Q: What is the target, and where does the binder sit?

A: It is the ribosomal silencing factor RsfS from Bacteroidota. The binder, a nanobody, covers several strands and the nearby helices and loops. All structures and binding effects here are computed, not measured.

Q: Here is the target: MNKTQVSAPGKLDRIIIDCIQEKKGADIVQINLSNIDNSVCEFFIIAHGDSSTQVKAIAAHIEDYLRKQHKIRPLHTEGYENAQWVLLDYNSIVVHIFQQETREYYKLEELWADAELEKISETGREEF

Here is the starting nanobody: QVQLVESGGGMVQPGGSLRLSCAASGFRIFLFAMSWVRRAPGKGPEWVSYIEAGRGRTIYADSVKGRFTISRDNAKNTLYLQMNSLKPEDTALYYCAREDLANPGEIAYWGQGTQVTVSS

Folding the sequences together gives this model.
């Protein structure tokens, strides 16, 4: 389906994307995994920051916001120590926050090429 | 805590088959590249097989190509190694291994291993 913004604030994927945008995360991509055999989650959300400090800030903001405002905690987090790649596993949604160079090296989007991919504009979905 | 527990080893005659299992906990195996590594008596570790995250491309050492198959069951959070046409040279302690996000390409976590012995 082409871009139709029909959901209100409050859906988990939108909440996470908004958190990333608040901390100036770049090149936000949402990958729909529902068509992948043996998948155990619905979406990846991928973005990057320019430094380890920004990557930590983005990831921590997501965790703090979801915990405080929605009482949601991840099943697993990893990568904060050097913040080249921080992974937040929220079960149905897995968030990947990279430093830009690390993102370009792993090319996670290409690894999952069979999935449906949506780029999120820098100002959100253009109708905000 | 990340934990990996291997099982399924044992004694088998040359030409036989075994299936190794690696039960993972503390993370979801779907999200990470995984490997099998073996250590034969008196030798250092030898990489055997690799599977990428998710659906995962598989790669094998030349010594096991065509005989071994790496796979995973993401719902059971379990990695497998199907070993067919086993040879005495395959005798080793087999370890399940996961890479480290802090140091991509490096192995951060190992299980205790499961012994495979191939002899007449």
């Amino acid at each position: 389906m082409n871009k139709t913004q029909v959901s209100a604030p409050g859906k988990l994927d939108r909440i996470i994307i908004d958190c990333i945008q608040e901390k100036k995360g770049a090149d936000i991509v949402q990958i729909n995994l529902s068509n992948i055999d043996n998948s155990v989650c619905e979406f990846f959300i991928i973005a990057h920051g320019d430094s380890s400090t920004q990557v930590k800030a983005i990831a921590a903001h997501i965790e703090d916001y979801l915990r405080k405002q929605h009482k949601i905690r991840p099943l697993h987090t990893e990568g904060y120590e050097n913040a080249q790649w921080v992974l937040l596993d929220y079960n149905s949604i897995v968030v990947h926050i990279f430093q830009q160079e690390t993102r370009e090296y792993y090319k996670l989007e290409e690894l999952w090429a069979d999935a449906e991919l949506e780029k999120i504009s820098e100002t959100g979905r253009e109708e905000f | 805590q990340v934990q990996l527990v291997e099982s399924g080893g044992g004694m088998v005659q040359p030409g036989g088959s075994l299936r190794l299992s690696c039960a993972a906990s503390g993370f979801r195996i779907f999200l990470f590249a995984m490997s099998w590594v073996r250590r034969a008596p008196g030798k250092g570790p030898e990489w055997v097989s690799y599977i990428e995250a998710g659906r995962g491309r598989t790669i094998y050492a030349d010594s096991v190509k065509g005989r071994f198959t790496i796979s995973r069951d993401n719902a059971k959070n379990t990695l497998y190694l199907q070993m067919n046409s086993l040879k005495p040279e395959d005798t080793a302690l087999y370890y399940c291994a996961r890479e480290d996000l802090a140091n991509p390409g490096e192995i951060a976590y190992w299980g205790q291993g499961t012994q495979v012995t191939v002899s007449s």

Numbering runs sequentially along each chain. For tighter binding, is a nanobody with alanine in place of Leu31, lysine in place of Arg98 and aspartate in place of Tyr109 worth synthesizing?

A: No, it is predicted to bind worse. Originally, Leu31 in CDR1 rests against target Phe44, Leu87, Asp89 and Val94. In CDR3, Arg98 forms a salt bridge with target Glu78, which Tyr109 grazes. The candidate cannot be placed reliably, so its contacts offer no explanation.

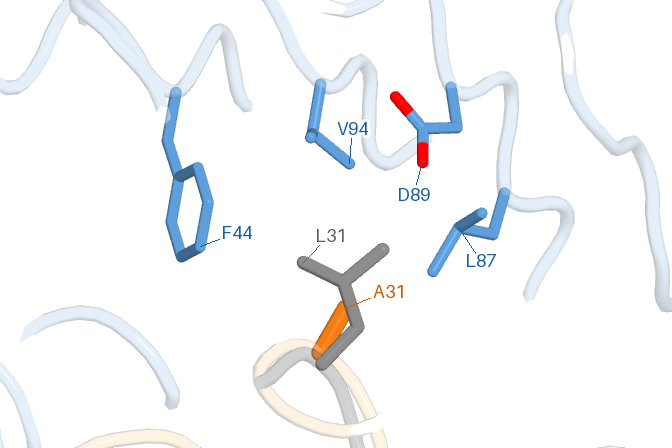
Alanine in place of Leu31 is shown with the old side chain gray, the new one orange, and target Phe44, Leu87, Asp89 and Val94 blue. Throughout, dashed lines are the polar contacts of just the one model drawn; some don't hold up in repeat predictions, and the text doesn't count them.

Q: Are serine in place of Gly26 and methionine in place of Ala53 a help, a hindrance, or neither?

A: A predicted help, and both are kept. Position 26 retains its backbone hydrogen bond to target His76. In CDR2, Ala53 only brushes target Leu111 and Trp112, whereas methionine lies against Trp85 and Leu111. That hydrophobic contact may explain the gain, though neither mutation is tested alone.

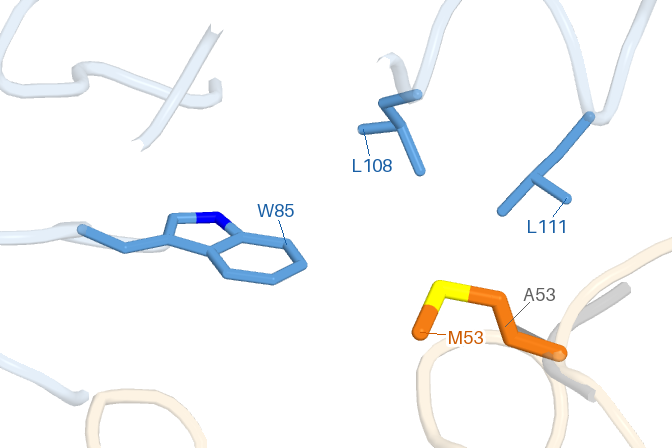
Methionine in place of Ala53 is shown with target Trp85, Leu108 and Leu111.

Q: With phenylalanine in place of Gly54, is binding increased, decreased, or unchanged?

A: Increased, by prediction, making this the best design so far. Glycine scarcely reaches target Trp112, while the ring meets Phe44, His96, Leu108, Leu111 and Trp112. Filling this largely hydrophobic patch probably outweighs the contacts that binder Phe30 and Met53 give up.

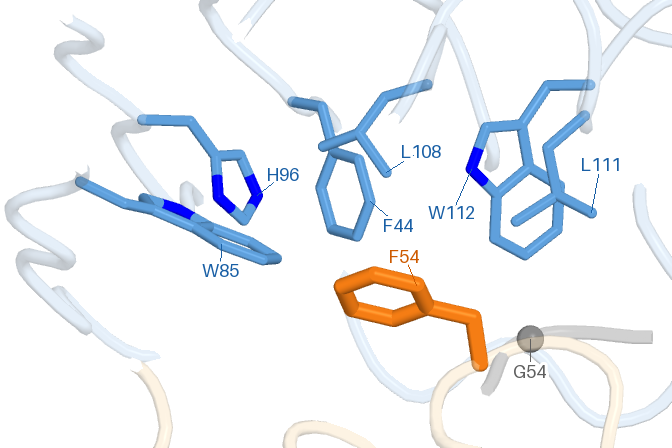
Phenylalanine in place of Gly54 is shown with target Phe44, Trp85, His96, Leu108, Leu111 and Trp112.

Q: Is a candidate with tyrosine in place of both Leu31 and Leu101, plus isoleucine in place of Arg55, worth making?

A: No, predicted binding is far worse. Position 55 in CDR2 loses its salt bridge to target Asp114 and its hydrogen bond to the Leu111 backbone. Both tyrosines find contacts, but binder Phe30 loses target Phe44 and binder Met53 loses target Trp85, perhaps through crowding.

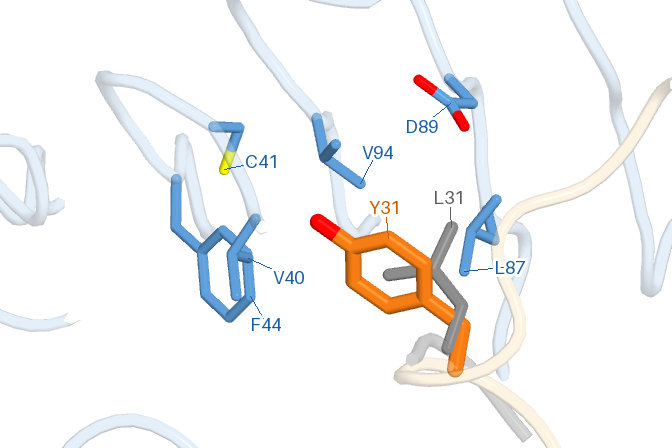
Tyrosine in place of Leu31 is shown with target Val40, Cys41, Phe44, Leu87, Asp89 and Val94.

Q: What is your verdict on threonine in place of Ser26, tyrosine in place of Phe27 and glutamine in place of Arg98?

A: A predicted hindrance. Either ring at 27 touches target His76, but position 26 loses its hydrogen bond there, and neutral glutamine cannot form the salt bridge to target Glu78. Either loss could matter.

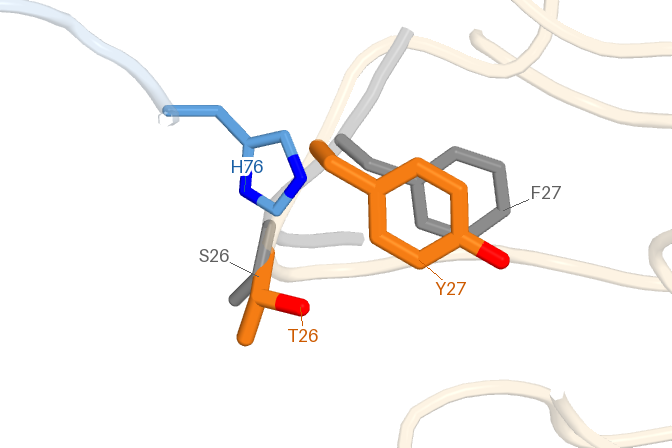
Threonine in place of Ser26 and tyrosine in place of Phe27 are shown with target His76.

Q: How would you classify binding with glycine in place of Ser26 and proline in place of Arg98?

A: Greatly decreased, as modelled. Glycine keeps the hydrogen bond to target His76, so suspicion falls on proline, which removes the salt bridge and may distort CDR3. A new hydrogen bond from binder Tyr109 to target Glu78 apparently cannot compensate.

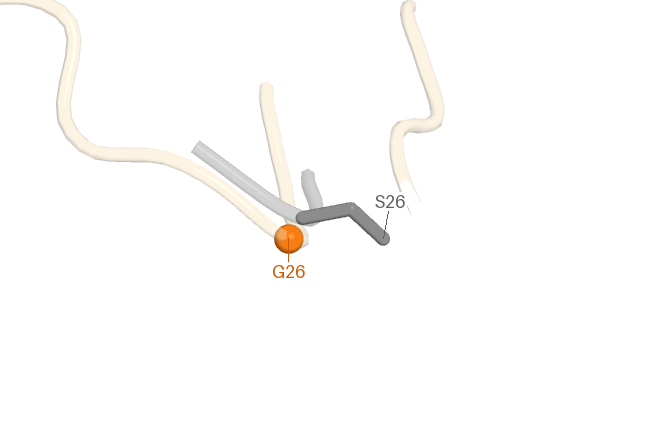
Glycine in place of Ser26 is shown, with no target residue close enough to draw.

Q: Is phenylalanine in place of Met53 worth synthesizing?

A: No, it is expected to bind worse. The ring keeps target Trp85 and adds Tyr106 and Leu108, so the contacts do not explain the decline.

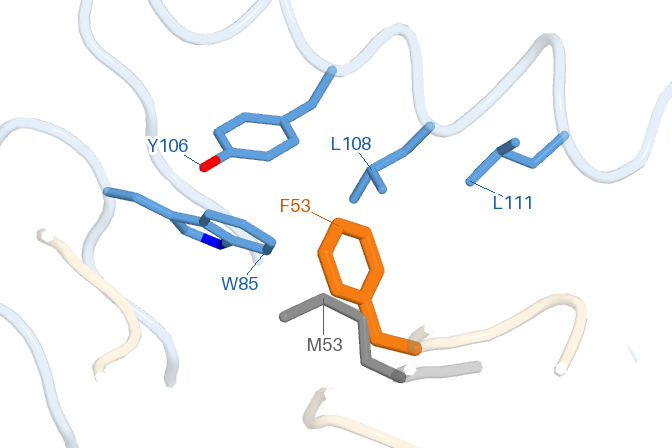
Phenylalanine in place of Met53 is shown with target Trp85, Tyr106, Leu108 and Leu111.

Q: Does methionine in place of Ala102 help or hinder?

A: Neither, really, in the prediction, so it is not adopted. This CDR3 alanine skims target Asn82 and Gln84, while methionine reaches across Gln84, Trp85, Thr102 and Tyr106. More contact does not guarantee a gain.

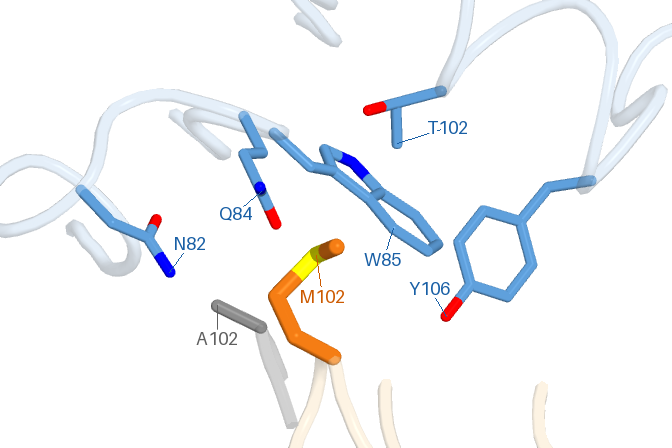
Methionine in place of Ala102 is shown with target Asn82, Gln84, Trp85, Thr102 and Tyr106.

Q: How would you classify glycine in place of Ala33?

A: Predicted binding is about unchanged, and alanine stays. Neither residue makes lasting contact with the target from this CDR1 position.

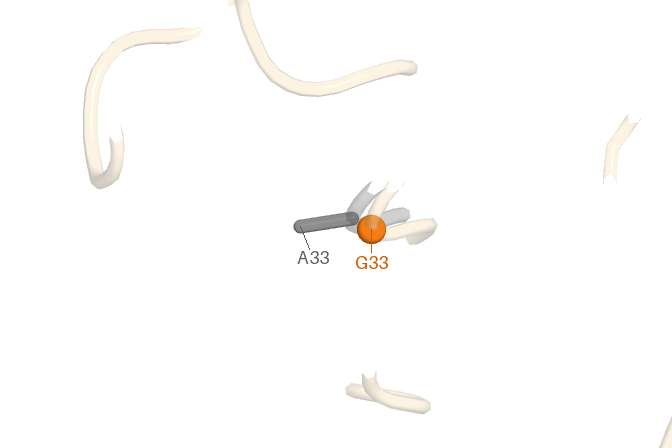
Glycine in place of Ala33 is shown, with no target residue near enough to draw.

Q: Would threonine in place of Leu31 be worth making?

A: No, computed binding is far worse. Leucine touches target Leu87, Asp89 and Val94, while threonine keeps only Val94. It is probably too short and polar for this strand surface.

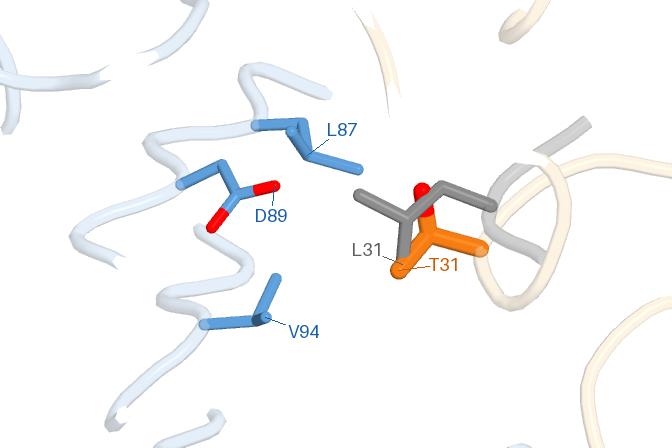
Threonine in place of Leu31 is shown with target Leu87, Asp89 and Val94.

Q: What is your verdict on methionine in place of Leu31 with leucine in place of Phe54?

A: A large predicted hindrance. Met31 keeps the old contacts and adds target Phe44, but Leu54 loses target His96, Leu108 and Leu111. The missing ring is the likelier cause, though the pairing leaves that uncertain.

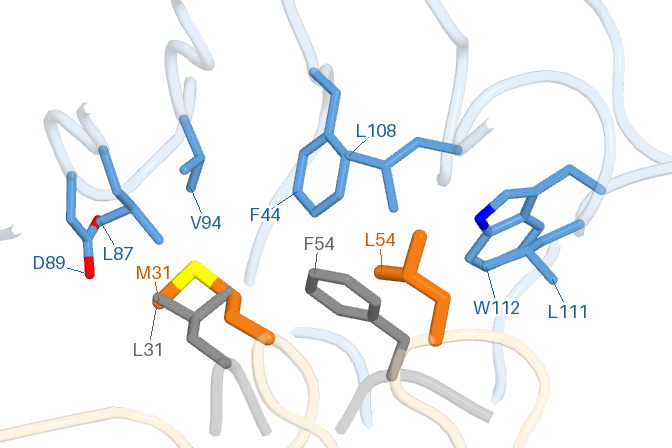
Leucine in place of Phe54 and methionine in place of Leu31 are shown with target Phe44, Leu87, Asp89, Val94, Leu108, Leu111 and Trp112.

Q: Do methionine in place of Phe30 and leucine in place of Met53 increase binding, decrease it, or leave it unchanged?

A: They decrease predicted binding. Position 30 in CDR1 keeps target Val40 but loses Phe44 and Trp112, while position 53 trades target Trp85 for Leu108 and Leu111. Losing aromatic partners at either position could be responsible.

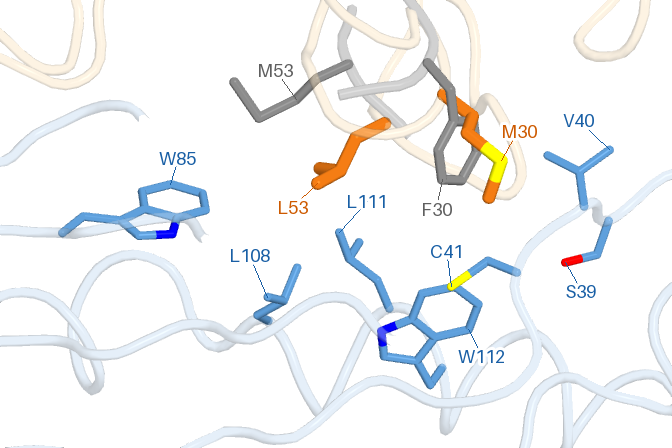
Methionine in place of Phe30 and leucine in place of Met53 are shown with target Ser39, Val40, Cys41, Trp85, Leu108, Leu111 and Trp112.

Q: Is it worth synthesizing lysine in place of Arg57, glycine in place of Asp100 and methionine in place of Ala102 together?

A: Yes, likely: predicted binding improves, and all three join the best design so far. Neither residue at 57 steadily touches the target. Gly100 removes a negative charge near target Glu78. Met102 packs as it does alone, now with a backbone hydrogen bond to target Tyr106. Since methionine alone changes little, relief of repulsion is a plausible cause, though the mutations may cooperate.

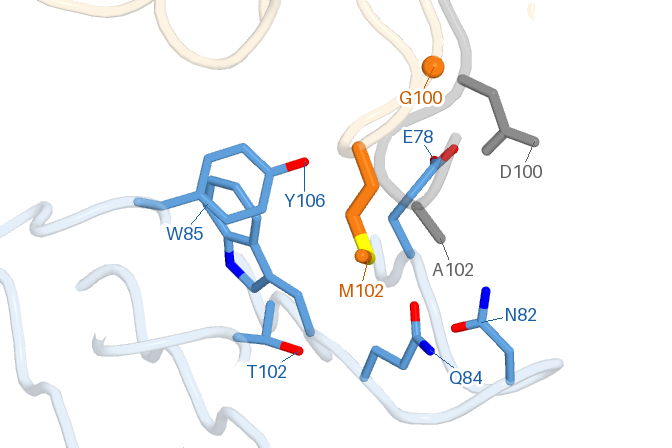
Methionine in place of Ala102 and glycine in place of Asp100 are shown with target Glu78, Asn82, Gln84, Trp85, Thr102 and Tyr106.

Q: Is arginine in place of Phe32 a help, a hindrance, or neither?

A: A large hindrance, by prediction. The CDR1 ring lies against target His76 and Glu78, and arginine exchanges that for a salt bridge to Glu78. With binder Arg98 already there, a second charge probably cannot repay the lost packing.

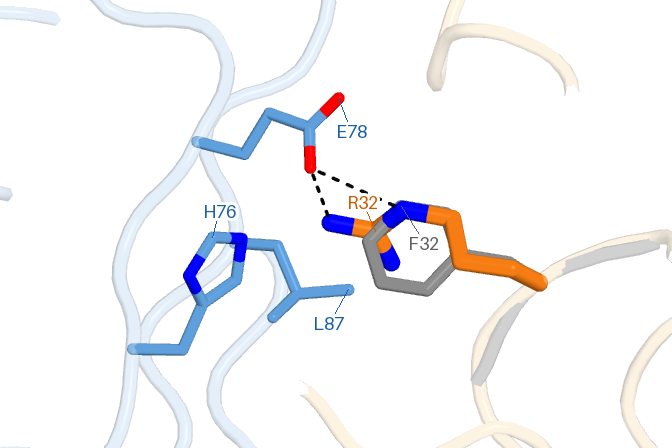
Arginine in place of Phe32 is shown with target His76, Glu78 and Leu87.

Q: How would you classify tyrosine in place of Phe27 with serine in place of Arg55?

A: Modelled binding is sharply decreased. Tyr27 still meets target His76, but Ser55 loses arginine's hold on target Leu111, Trp112 and Asp114, salt bridge included. That loss is the likelier cause.

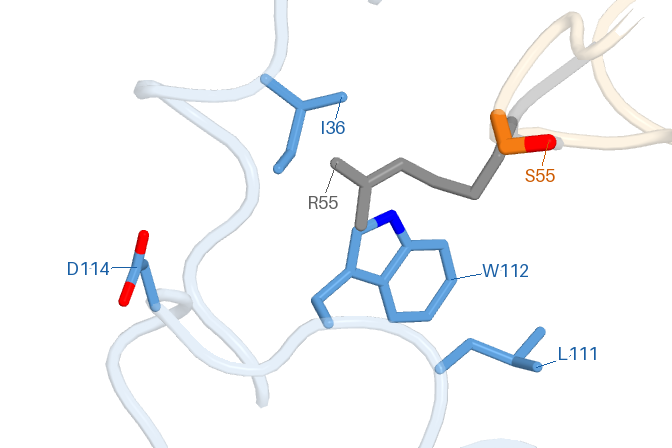
Serine in place of Arg55 is shown with target Ile36, Leu111, Trp112 and Asp114.

Q: Is lysine in place of Arg98 with isoleucine in place of Leu101 worth making?

A: Probably not; predicted binding looks unchanged, so neither is kept. Lysine preserves the salt bridge to target Glu78. Isoleucine still touches target Glu78, Trp85 and Leu87, adding a backbone hydrogen bond to Glu78. Similar chemistry seems to do the same job.

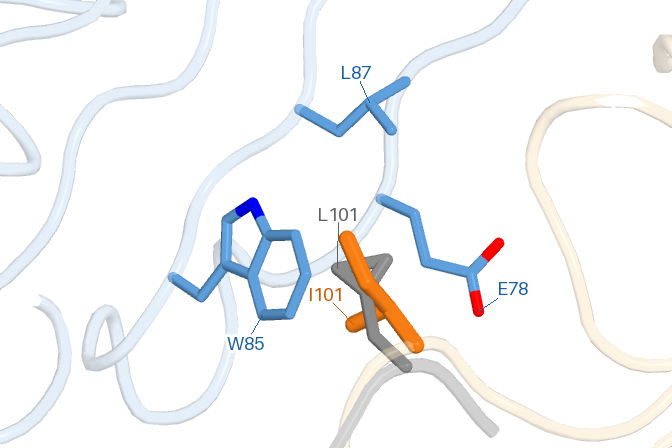
Isoleucine in place of Leu101 is shown with target Glu78, Trp85 and Leu87.

Q: Which design is best overall?

A: The one carrying Ser26, Met53, Phe54, Lys57, Gly100 and Met102. It is predicted to bind far better than the start, with a confidently modelled interface: QVQLVESGGGMVQPGGSLRLSCAASSFRIFLFAMSWVRRAPGKGPEWVSYIEMFRGKTIYADSVKGRFTISRDNAKNTLYLQMNSLKPEDTALYYCAREGLMNPGEIAYWGQGTQVTVSS

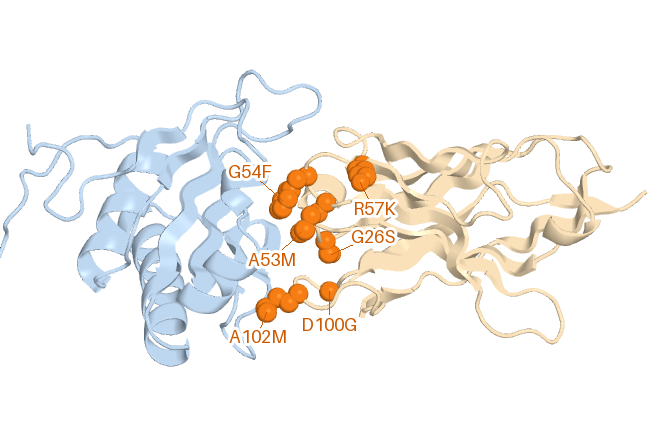
The final complex shows the target in pale blue and the binder in pale orange, with side chains that differ from the start as orange spheres.

Q: What does this target want from a binder?

A: The predictions favor well-fitted hydrophobic side chains: most clearly Phe54 in the patch around target Phe44 and Trp112, and Leu31 on the strands. Binder Phe30 and Phe32 add aromatic packing, while Met53, Met102 and leucine or isoleucine at 101 surround target Trp85.

They also favor positive charges facing the target's acids: binder Arg55 at Asp114, and arginine or lysine at 98 beside Glu78, probably without an acid at binder position 100. Binder Arg28 pairs with target Asp89, though no candidate tests it. The predictions discourage shrinking binder Leu31, putting phenylalanine at 53, trading the ring at 32 for a charge, or breaking the salt bridges at 55 and 98.